Interviewer: The target is a winged helix-turn-helix transcriptional regulator from Gemmatimonadota: MSGVPVESESPHVKETARMLRCLGHPVRLCILDLLERRGELTVGEIHDALDLEQAAASQHLNLMRDRGILARRKEGVNAYYRIGDDRALKVLACIRSGQP

The starting design is an 80-residue minibinder: SKEERKRIFRKMYEILAALFEILTTAKEIVEEEIKRAEKRGDEKTKEILERLLKNLNKGGFRILSATIALNKLEEEEEEQ

The predicted pose of the binder on its target:
């Protein structure tokens, strides 16, 4: 008898692992921080604010949306992104409050 | 083998995630106990719990830093 019960038999832990894997990237953390501060932004606003090429920003945003971290809505020709998962806010809190 | 290495990386992420979830639960419990200590005027307990919360936040930052390092290592392995 032995393993850590949380490790392998919890669907919750596996979901958290996918979220952490996605958010364990400097650019995606910057996107998360930007959206928390400013709310909802278009792809253009995000890539301009972070000085990213549009294709790179789109790839990060699509991945974060596919993981449920961000939500997207379309209005006309623009796609707007916002934070869509409260658990991502807990990651952000650790960044802001836990830095040495 | 590549499959064995992928399984090891997956387990490392799951361990980090398990640690993060335990830490988050601990933070929530501490936050509730801070509220209770404040309502009853127990400033000594509140101060101790606030220091604990600060350390839990530092732990969360370390778990995230480890995850970033793990992502970078996994990316390097895939490029070889």
């Amino acid at each position: 008898m032995s393993g850590v019960p949380v490790e392998s038999e919890s669907p919750h832990v596996k979901e958290t692992a996918r979220m952490l894997r996605c958010l364990g990237h400097p650019v995606r953390l910057c996107i998360l921080d930007l959206l928390e501060r400013r709310g909802e932004l278009t792809v253009g606003e995000i890539h301009d604010a972070l000085d990213l090429e549009q294709a790179a920003a789109s790839q990060h945003l699509n991945l974060m949306r596919d993981r449920g971290i961000l939500a997207r809505r379309k209005e006309g020709v623009n796609a707007y992104y916002r934070i869509g998962d409260d658990r991502a806010l807990k990651v952000l809190a650790c960044i802001r409050s836990g830095q040495p | 083998s590549k499959e064995e290495r992928k399984r090891i990386f997956r387990k490392m992420y799951e361990i980090l995630a398990a640690l993060f979830e335990i830490l988050t639960t601990a933070k929530e419990i501490v936050e509730e106990e801070i509220k209770r200590a404040e309502k009853r005027g127990d400033e000594k307990t509140k101060e101790i719990l606030e220091r604990l919360l600060k350390n839990l936040n530092k732990g969360g930052f370390r778990i995230l830093s480890a995850t970033i390092a793990l992502n970078k290592l996994e990316e390097e392995e895939e490029e070889q």

Where do they meet?

Designer: Two binder helices cover target helices and neighboring loops. Binder Phe20, Phe61 and Leu64 meet a nonpolar patch that includes target Leu20, Val91 and Ile95, while binder Glu28 and Glu74 form salt bridges with target Lys90 and Arg21. Structures and outcomes alike are computed, with each effect judged by a prediction model's score and nothing measured in a lab.

Interviewer: What does Lys58Arg/Thr67Val do to the binder?

Designer: It is far superior by the score and becomes the baseline. Arg58 rests against target Gly98, which lysine only grazes. Val67 keeps threonine's contact with target Leu20 but trades a hydroxyl for a methyl, plausibly suiting that greasy neighbor. Either substitution could be responsible.

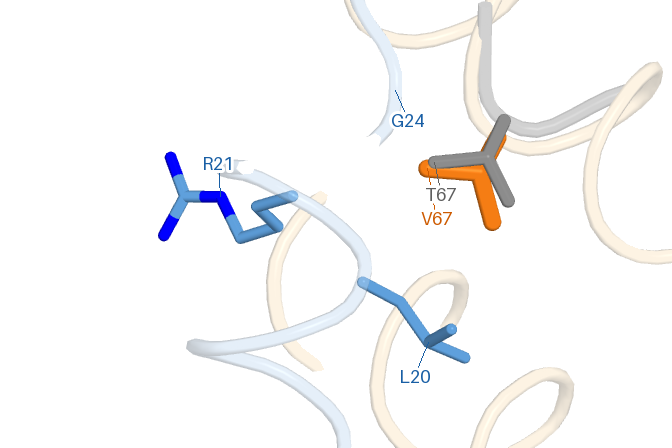
Thr67Val, with the old side chain gray, the new one orange, and target Leu20, Arg21 and Gly24 blue. The close-ups each come from a single predicted structure, whose polar contacts are dashed; the description keeps to bonds found in a majority of the models.

Interviewer: And Asn57Asp/Phe61Leu/Glu74Arg?

Designer: Far inferior by the score, with no reliable placement of the binder. Arg74 puts a positive charge where glutamate pairs with target Arg21, and Leu61 removes the ring lying along target Gly98 to Pro100. Both could hurt.

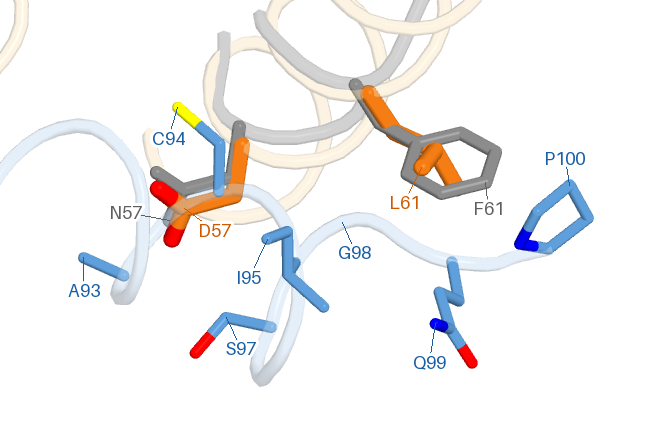
Asn57Asp/Phe61Leu overlaid on the baseline pose, near target Ser97 to Pro100.

Interviewer: What about Asn57Leu/Leu64Gln?

Designer: This variant is inferior. Leu57 adds contact with target Ala93, while Gln64 hydrogen-bonds to the target backbone but loses target Leu29. Those bonds may not repay burying a polar amide.

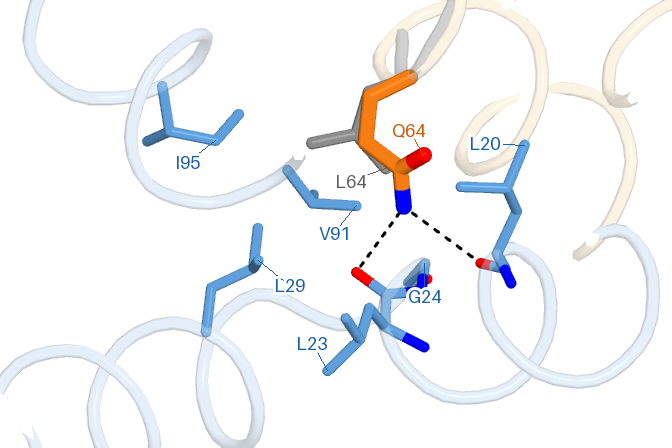
Leu64Gln among target Leu20, Leu23, Val91 and Ile95.

Interviewer: Phe20Ala/Phe61Tyr?

Designer: By the score, it is far inferior. Phe20 touches target Leu20, Lys90, Val91 and Cys94, whereas alanine hardly reaches the first of them. Tyr61 retains the old ring's contacts, so the emptied space at position 20 is the likelier cause.

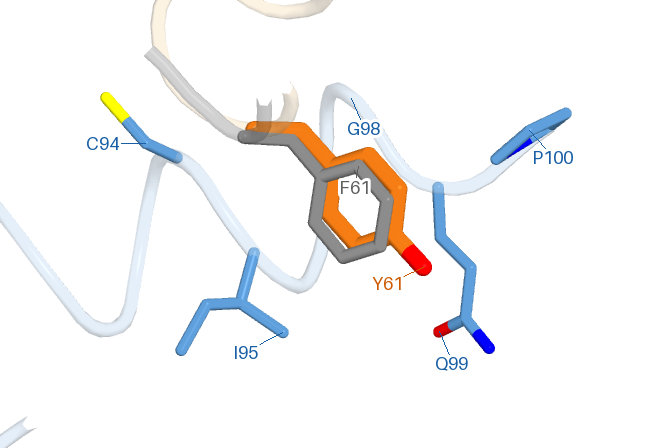
Phe61Tyr beside target Ile95 and Gly98 to Pro100.

Interviewer: How does Glu14Ala/Ala17Val/Ile68Val fare?

Designer: It is far inferior, and its pose is uncertain. Binder Ala17 sits against target Thr16 and Ala17, where valine may not fit, though shortening the other two side chains could also matter.

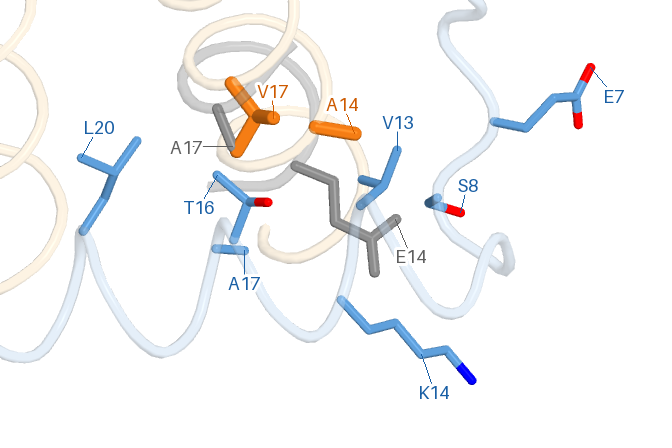
Glu14Ala/Ala17Val near target Lys14, Thr16 and Ala17.

Interviewer: Glu14Arg/Asn57Ser/Phe61Lys?

Designer: Inferior by the score. Arg14 gains a salt bridge to target Glu9 but approaches the like-charged target Lys14. Ser57 loses target Cys94, and Lys61 gives up the ring's packing along the target's terminal loop.

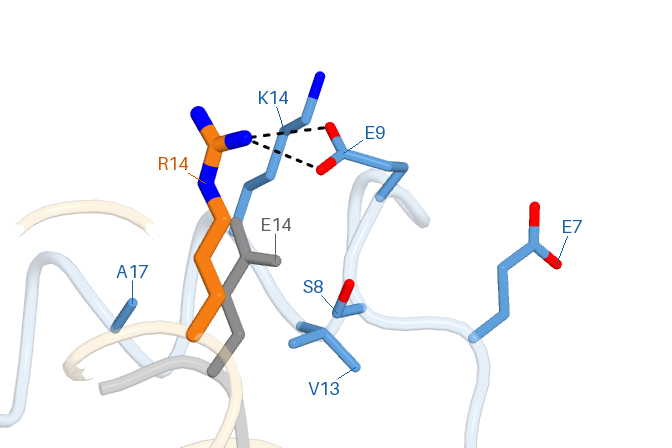
Glu14Arg near target Glu9 and Lys14.

Interviewer: What happens with Glu14Pro/Lys27Asn/Leu64Gly?

Designer: The variant is far inferior, with no dependable pose. Proline and glycine both tend to destabilize helices, and glycine also removes the side chain touching target Leu29, Val91 and Ile95.

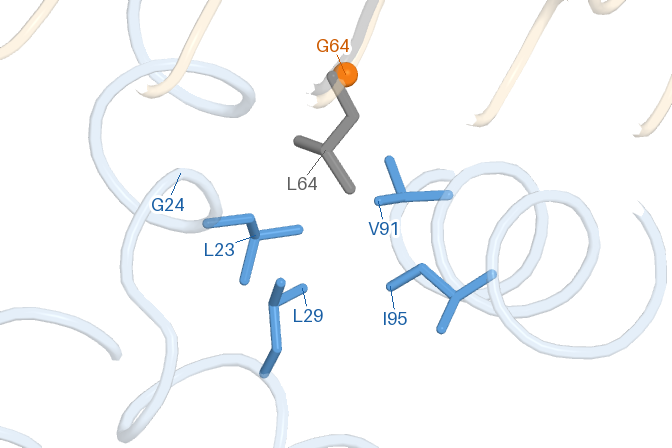
Leu64Gly overlaid on the baseline pose, near target Leu29, Val91 and Ile95.

Interviewer: Arg10Tyr/Glu14Gln/Asn71Thr?

Designer: That is inferior, although Tyr10 removes a positive charge near target Lys14. Gln14 shifts from that lysine to target Ser8. Asn71 hydrogen-bonds to the backbone of target Arg21 and Gly24, while threonine keeps only the latter bond, perhaps for lack of reach.

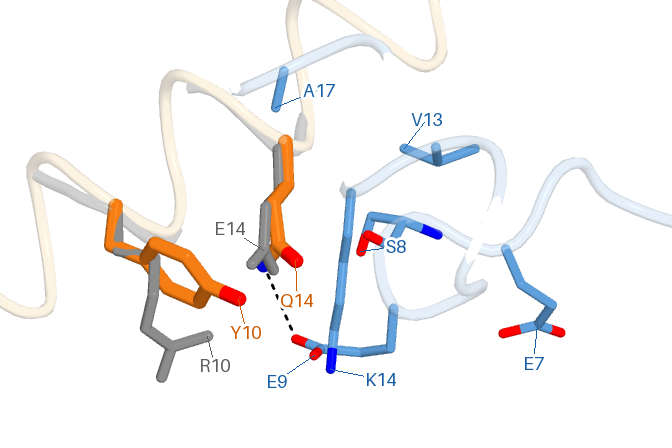
Arg10Tyr/Glu14Gln near target Ser8 and Lys14.

Interviewer: And Ile68Ser/Asn71Leu?

Designer: Also inferior by the score. Ser68 replaces packing against target Gly24 with a backbone hydrogen bond. Leu71 touches target Gly24 and His25 but cannot make asparagine's hydrogen bonds, which may be the cost.

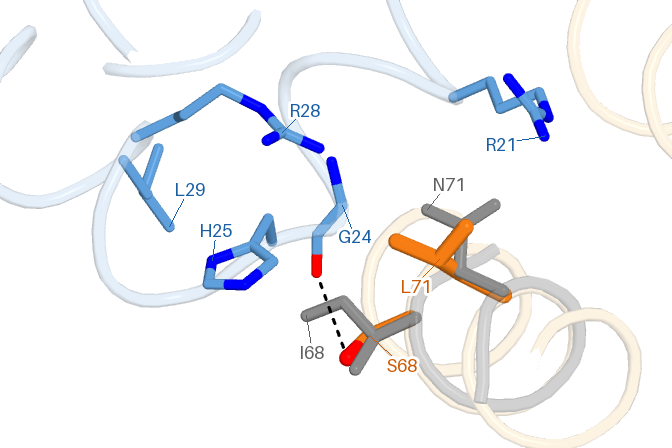
Ile68Ser/Asn71Leu beside target Arg21, Gly24 and His25.

Interviewer: Glu14Asn/Phe20Tyr/Lys27Val?

Designer: It is inferior to the baseline. Asn14 bonds to the backbone of target Ser8, and Val27 makes no lasting contact. Tyr20 keeps only target Leu20, suggesting that its hydroxyl fits poorly where phenylalanine sits.

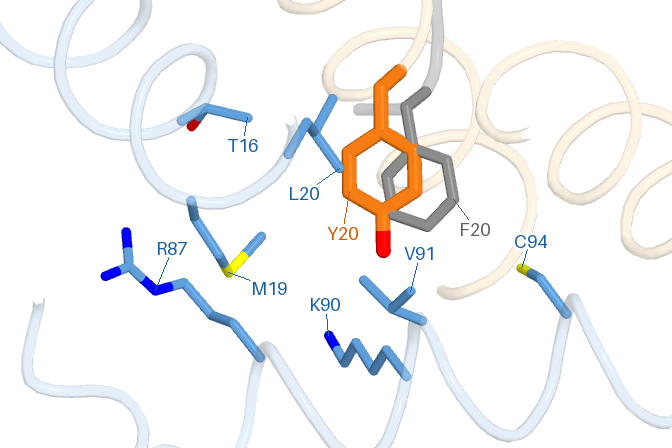
Phe20Tyr among target Leu20, Lys90, Val91 and Cys94.

Interviewer: What of Glu14Asp/Asn57Ser/Leu64Asp?

Designer: Far inferior by the score, and the binder cannot be placed with confidence. My main suspect is Asp64, which brings a charge to leucine's nonpolar surroundings.

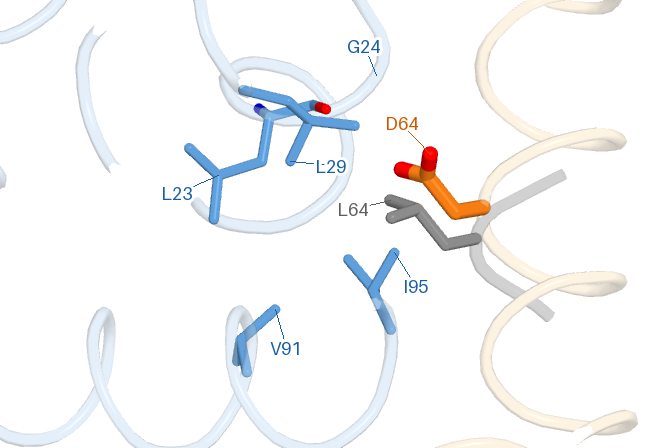
Leu64Asp near target Leu29, Val91 and Ile95.

Interviewer: Glu14Ser/Leu64Phe?

Designer: This one is inferior. Ser14 moves to target Ser8, and Phe64 adds contacts with target Leu20, Leu23 and Gly24. However, binder Phe20 and Thr24 lose target Lys90, and binder Arg58 loses target Gly98. The larger ring may disturb the fit elsewhere.

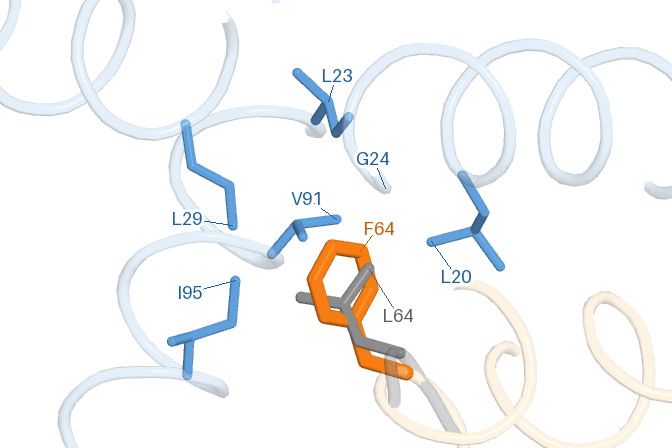
Leu64Phe among target Leu20, Leu23, Gly24 and Ile95.

Interviewer: Lys11Met/Arg58Gln?

Designer: By the score, inferior. Neither residue at position 11 holds a steady contact, and Gln58 touches target Gly98 as arginine does, so the contacts leave this unexplained.

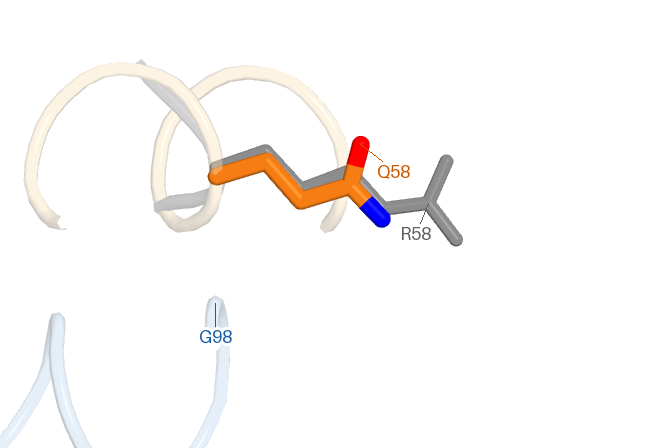
Arg58Gln beside target Gly98.

Interviewer: How about Lys11Arg/Ala18Phe/Val67Tyr?

Designer: It is about level, so the baseline stays. Arg11 bonds to the backbone of target Val6, Phe18 leans on target Val13, and Tyr67 adds target Arg21. Binder Phe20 loses target Lys90, possibly offsetting those gains.

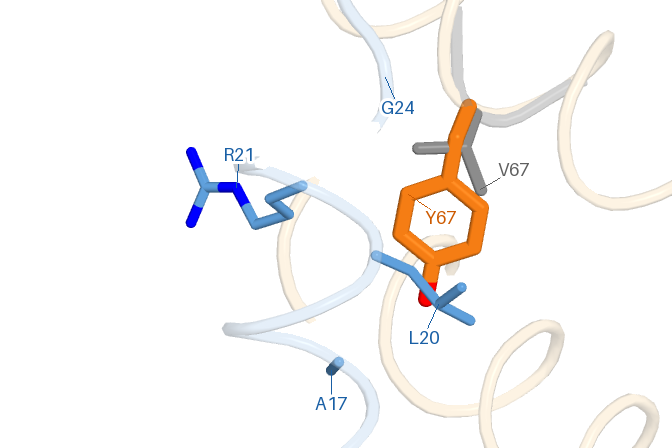
Val67Tyr beside target Leu20 and Arg21.

Interviewer: Glu14Asp/Glu28Asp/Leu64Ile?

Designer: It is superior by the score, and all three substitutions enter the baseline. Asp14 touches target Ser8 and forms a salt bridge with target Lys14, where glutamate only packs. Asp28 preserves the bridge to target Lys90, and Ile64 keeps target Val91 and Ile95 while losing Leu29. The new charge pair may explain the gain, but no variant isolates it.

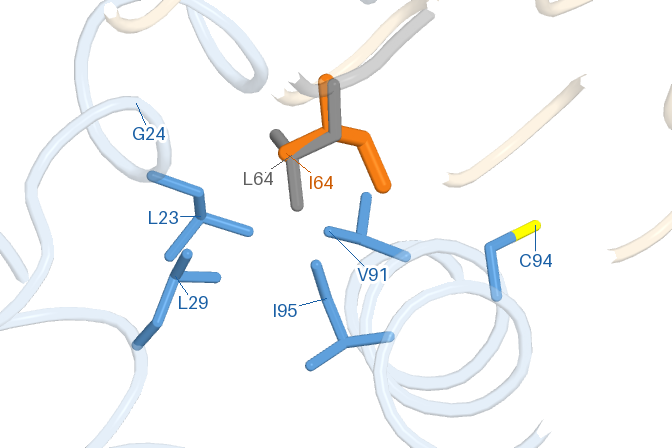
Leu64Ile near target Leu29, Val91 and Ile95.

Interviewer: From there, Tyr13Arg/Asn57Tyr?

Designer: The variant is inferior. Tyr57 reaches beyond target Ser97 to Ala93 and Cys94, but Arg13 replaces a neutral ring against target Arg21 with a like charge. Repulsion may outweigh the extra packing.

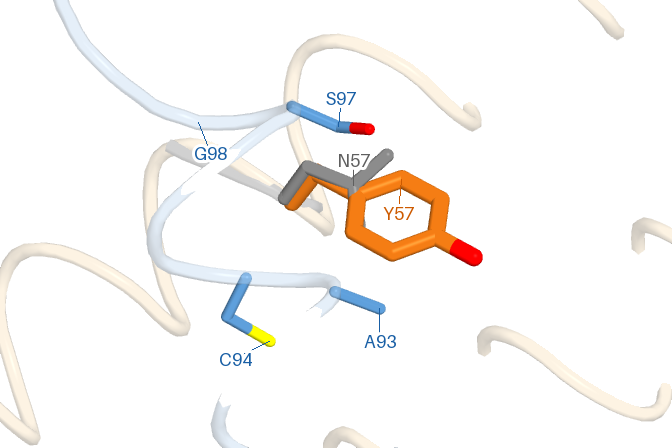
Asn57Tyr beside target Ala93, Cys94 and Ser97.

Interviewer: And Tyr13Arg/Asn57Tyr/Phe61Leu?

Designer: Far inferior by the score. Only Phe61Leu separates this from the previous variant, which points to it for the deeper drop. Leucine keeps target Ile95 but loses Gly98, Gln99 and Pro100, a stretch that seems to need a broad ring.

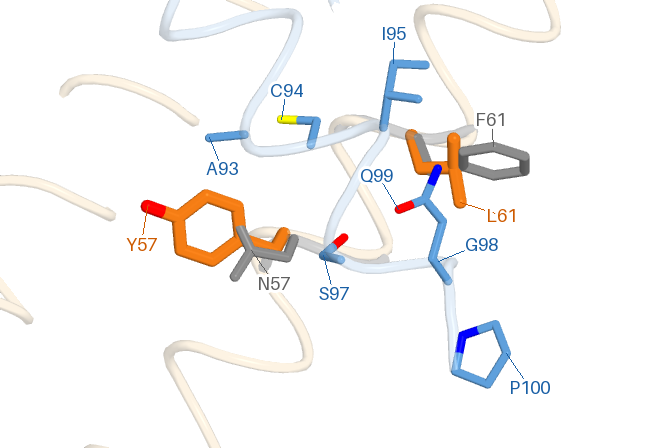
Asn57Tyr/Phe61Leu near target Ile95 and Ser97 to Pro100.

Interviewer: Ile22Glu/Lys27Arg/Ile64Glu?

Designer: That is far inferior. Arg27 gains packing with target Cys94, but Glu22 abandons target Val4 and Val6. Glu64 bonds to the backbone of target Gly24 and loses target Val91. Both carboxylates probably suit these nonpolar surfaces poorly.

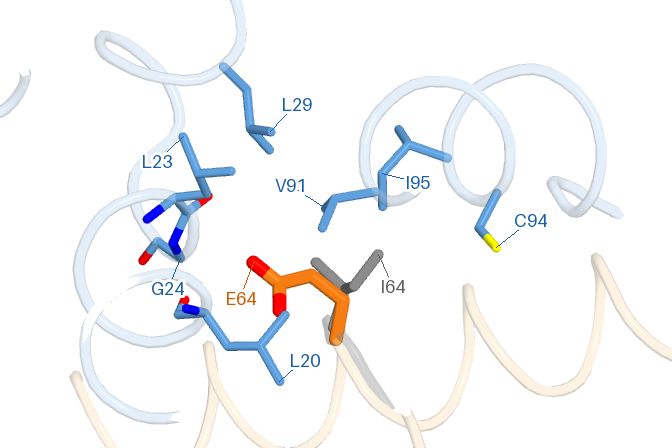
Ile64Glu among target Gly24, Val91 and Ile95.

Interviewer: What does Tyr13Arg/Phe61Leu give?

Designer: A variant far inferior by the score. Arg13 again faces target Arg21, Leu61 holds only target Ile95, and binder Arg58 loses target Gly98. The large drop therefore does not require Asn57Tyr.

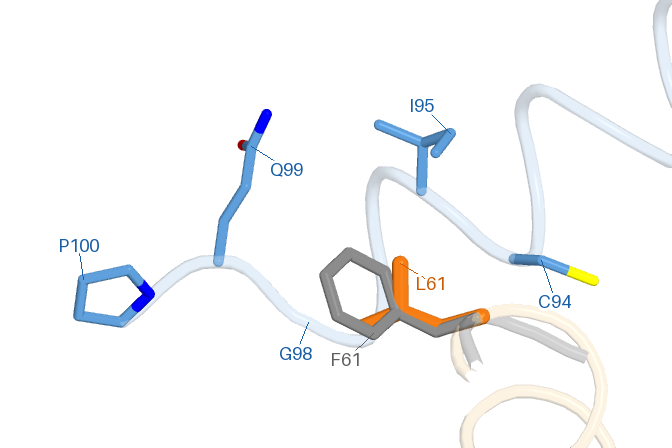
Phe61Leu beside target Ile95 and Gly98 to Pro100.

Interviewer: Which design is best overall?

Designer: The one carrying Glu14Asp/Glu28Asp/Lys58Arg/Leu64Ile/Thr67Val, which is far superior to the start by the score and has a confidently predicted interface: SKEERKRIFRKMYDILAALFEILTTAKDIVEEEIKRAEKRGDEKTKEILERLLKNLNRGGFRIISAVIALNKLEEEEEEQ

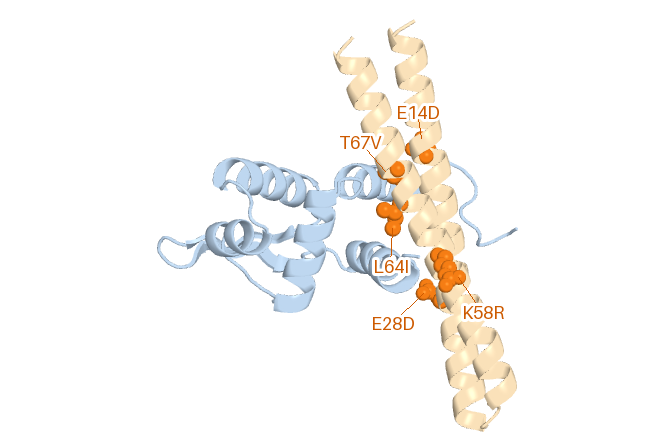
The final complex, with the target pale blue, the binder pale orange and the substituted side chains as orange spheres.

Interviewer: So what does this target want from a binder?

Designer: The predictions favor a closely fitted nonpolar center. Binder Phe20 lies against target Leu20, Val91 and Cys94, and binder Phe61 spans target Ile95 and the terminal loop. Aliphatic side chains suit binder positions 22, 64, 67 and 68, and small alanine appears to suit 17.

Around that center, they favor complementary charges, with binder Asp14, Asp28 and Glu74 facing target Lys14, Lys90 and Arg21, respectively. They also favor keeping binder Asn71 for backbone hydrogen bonds, Tyr13 against target Arg21, and binder Arg58 beside target Gly98.

Since the substitutions come in groups, most lessons about single positions are inferences. With that caution, the predictions argue against losing the ring at binder position 20 or 61, adding a hydroxyl at 20, putting glycine or a polar, charged or aromatic side chain at 64, and adding positive charge beside target Lys14 or Arg21.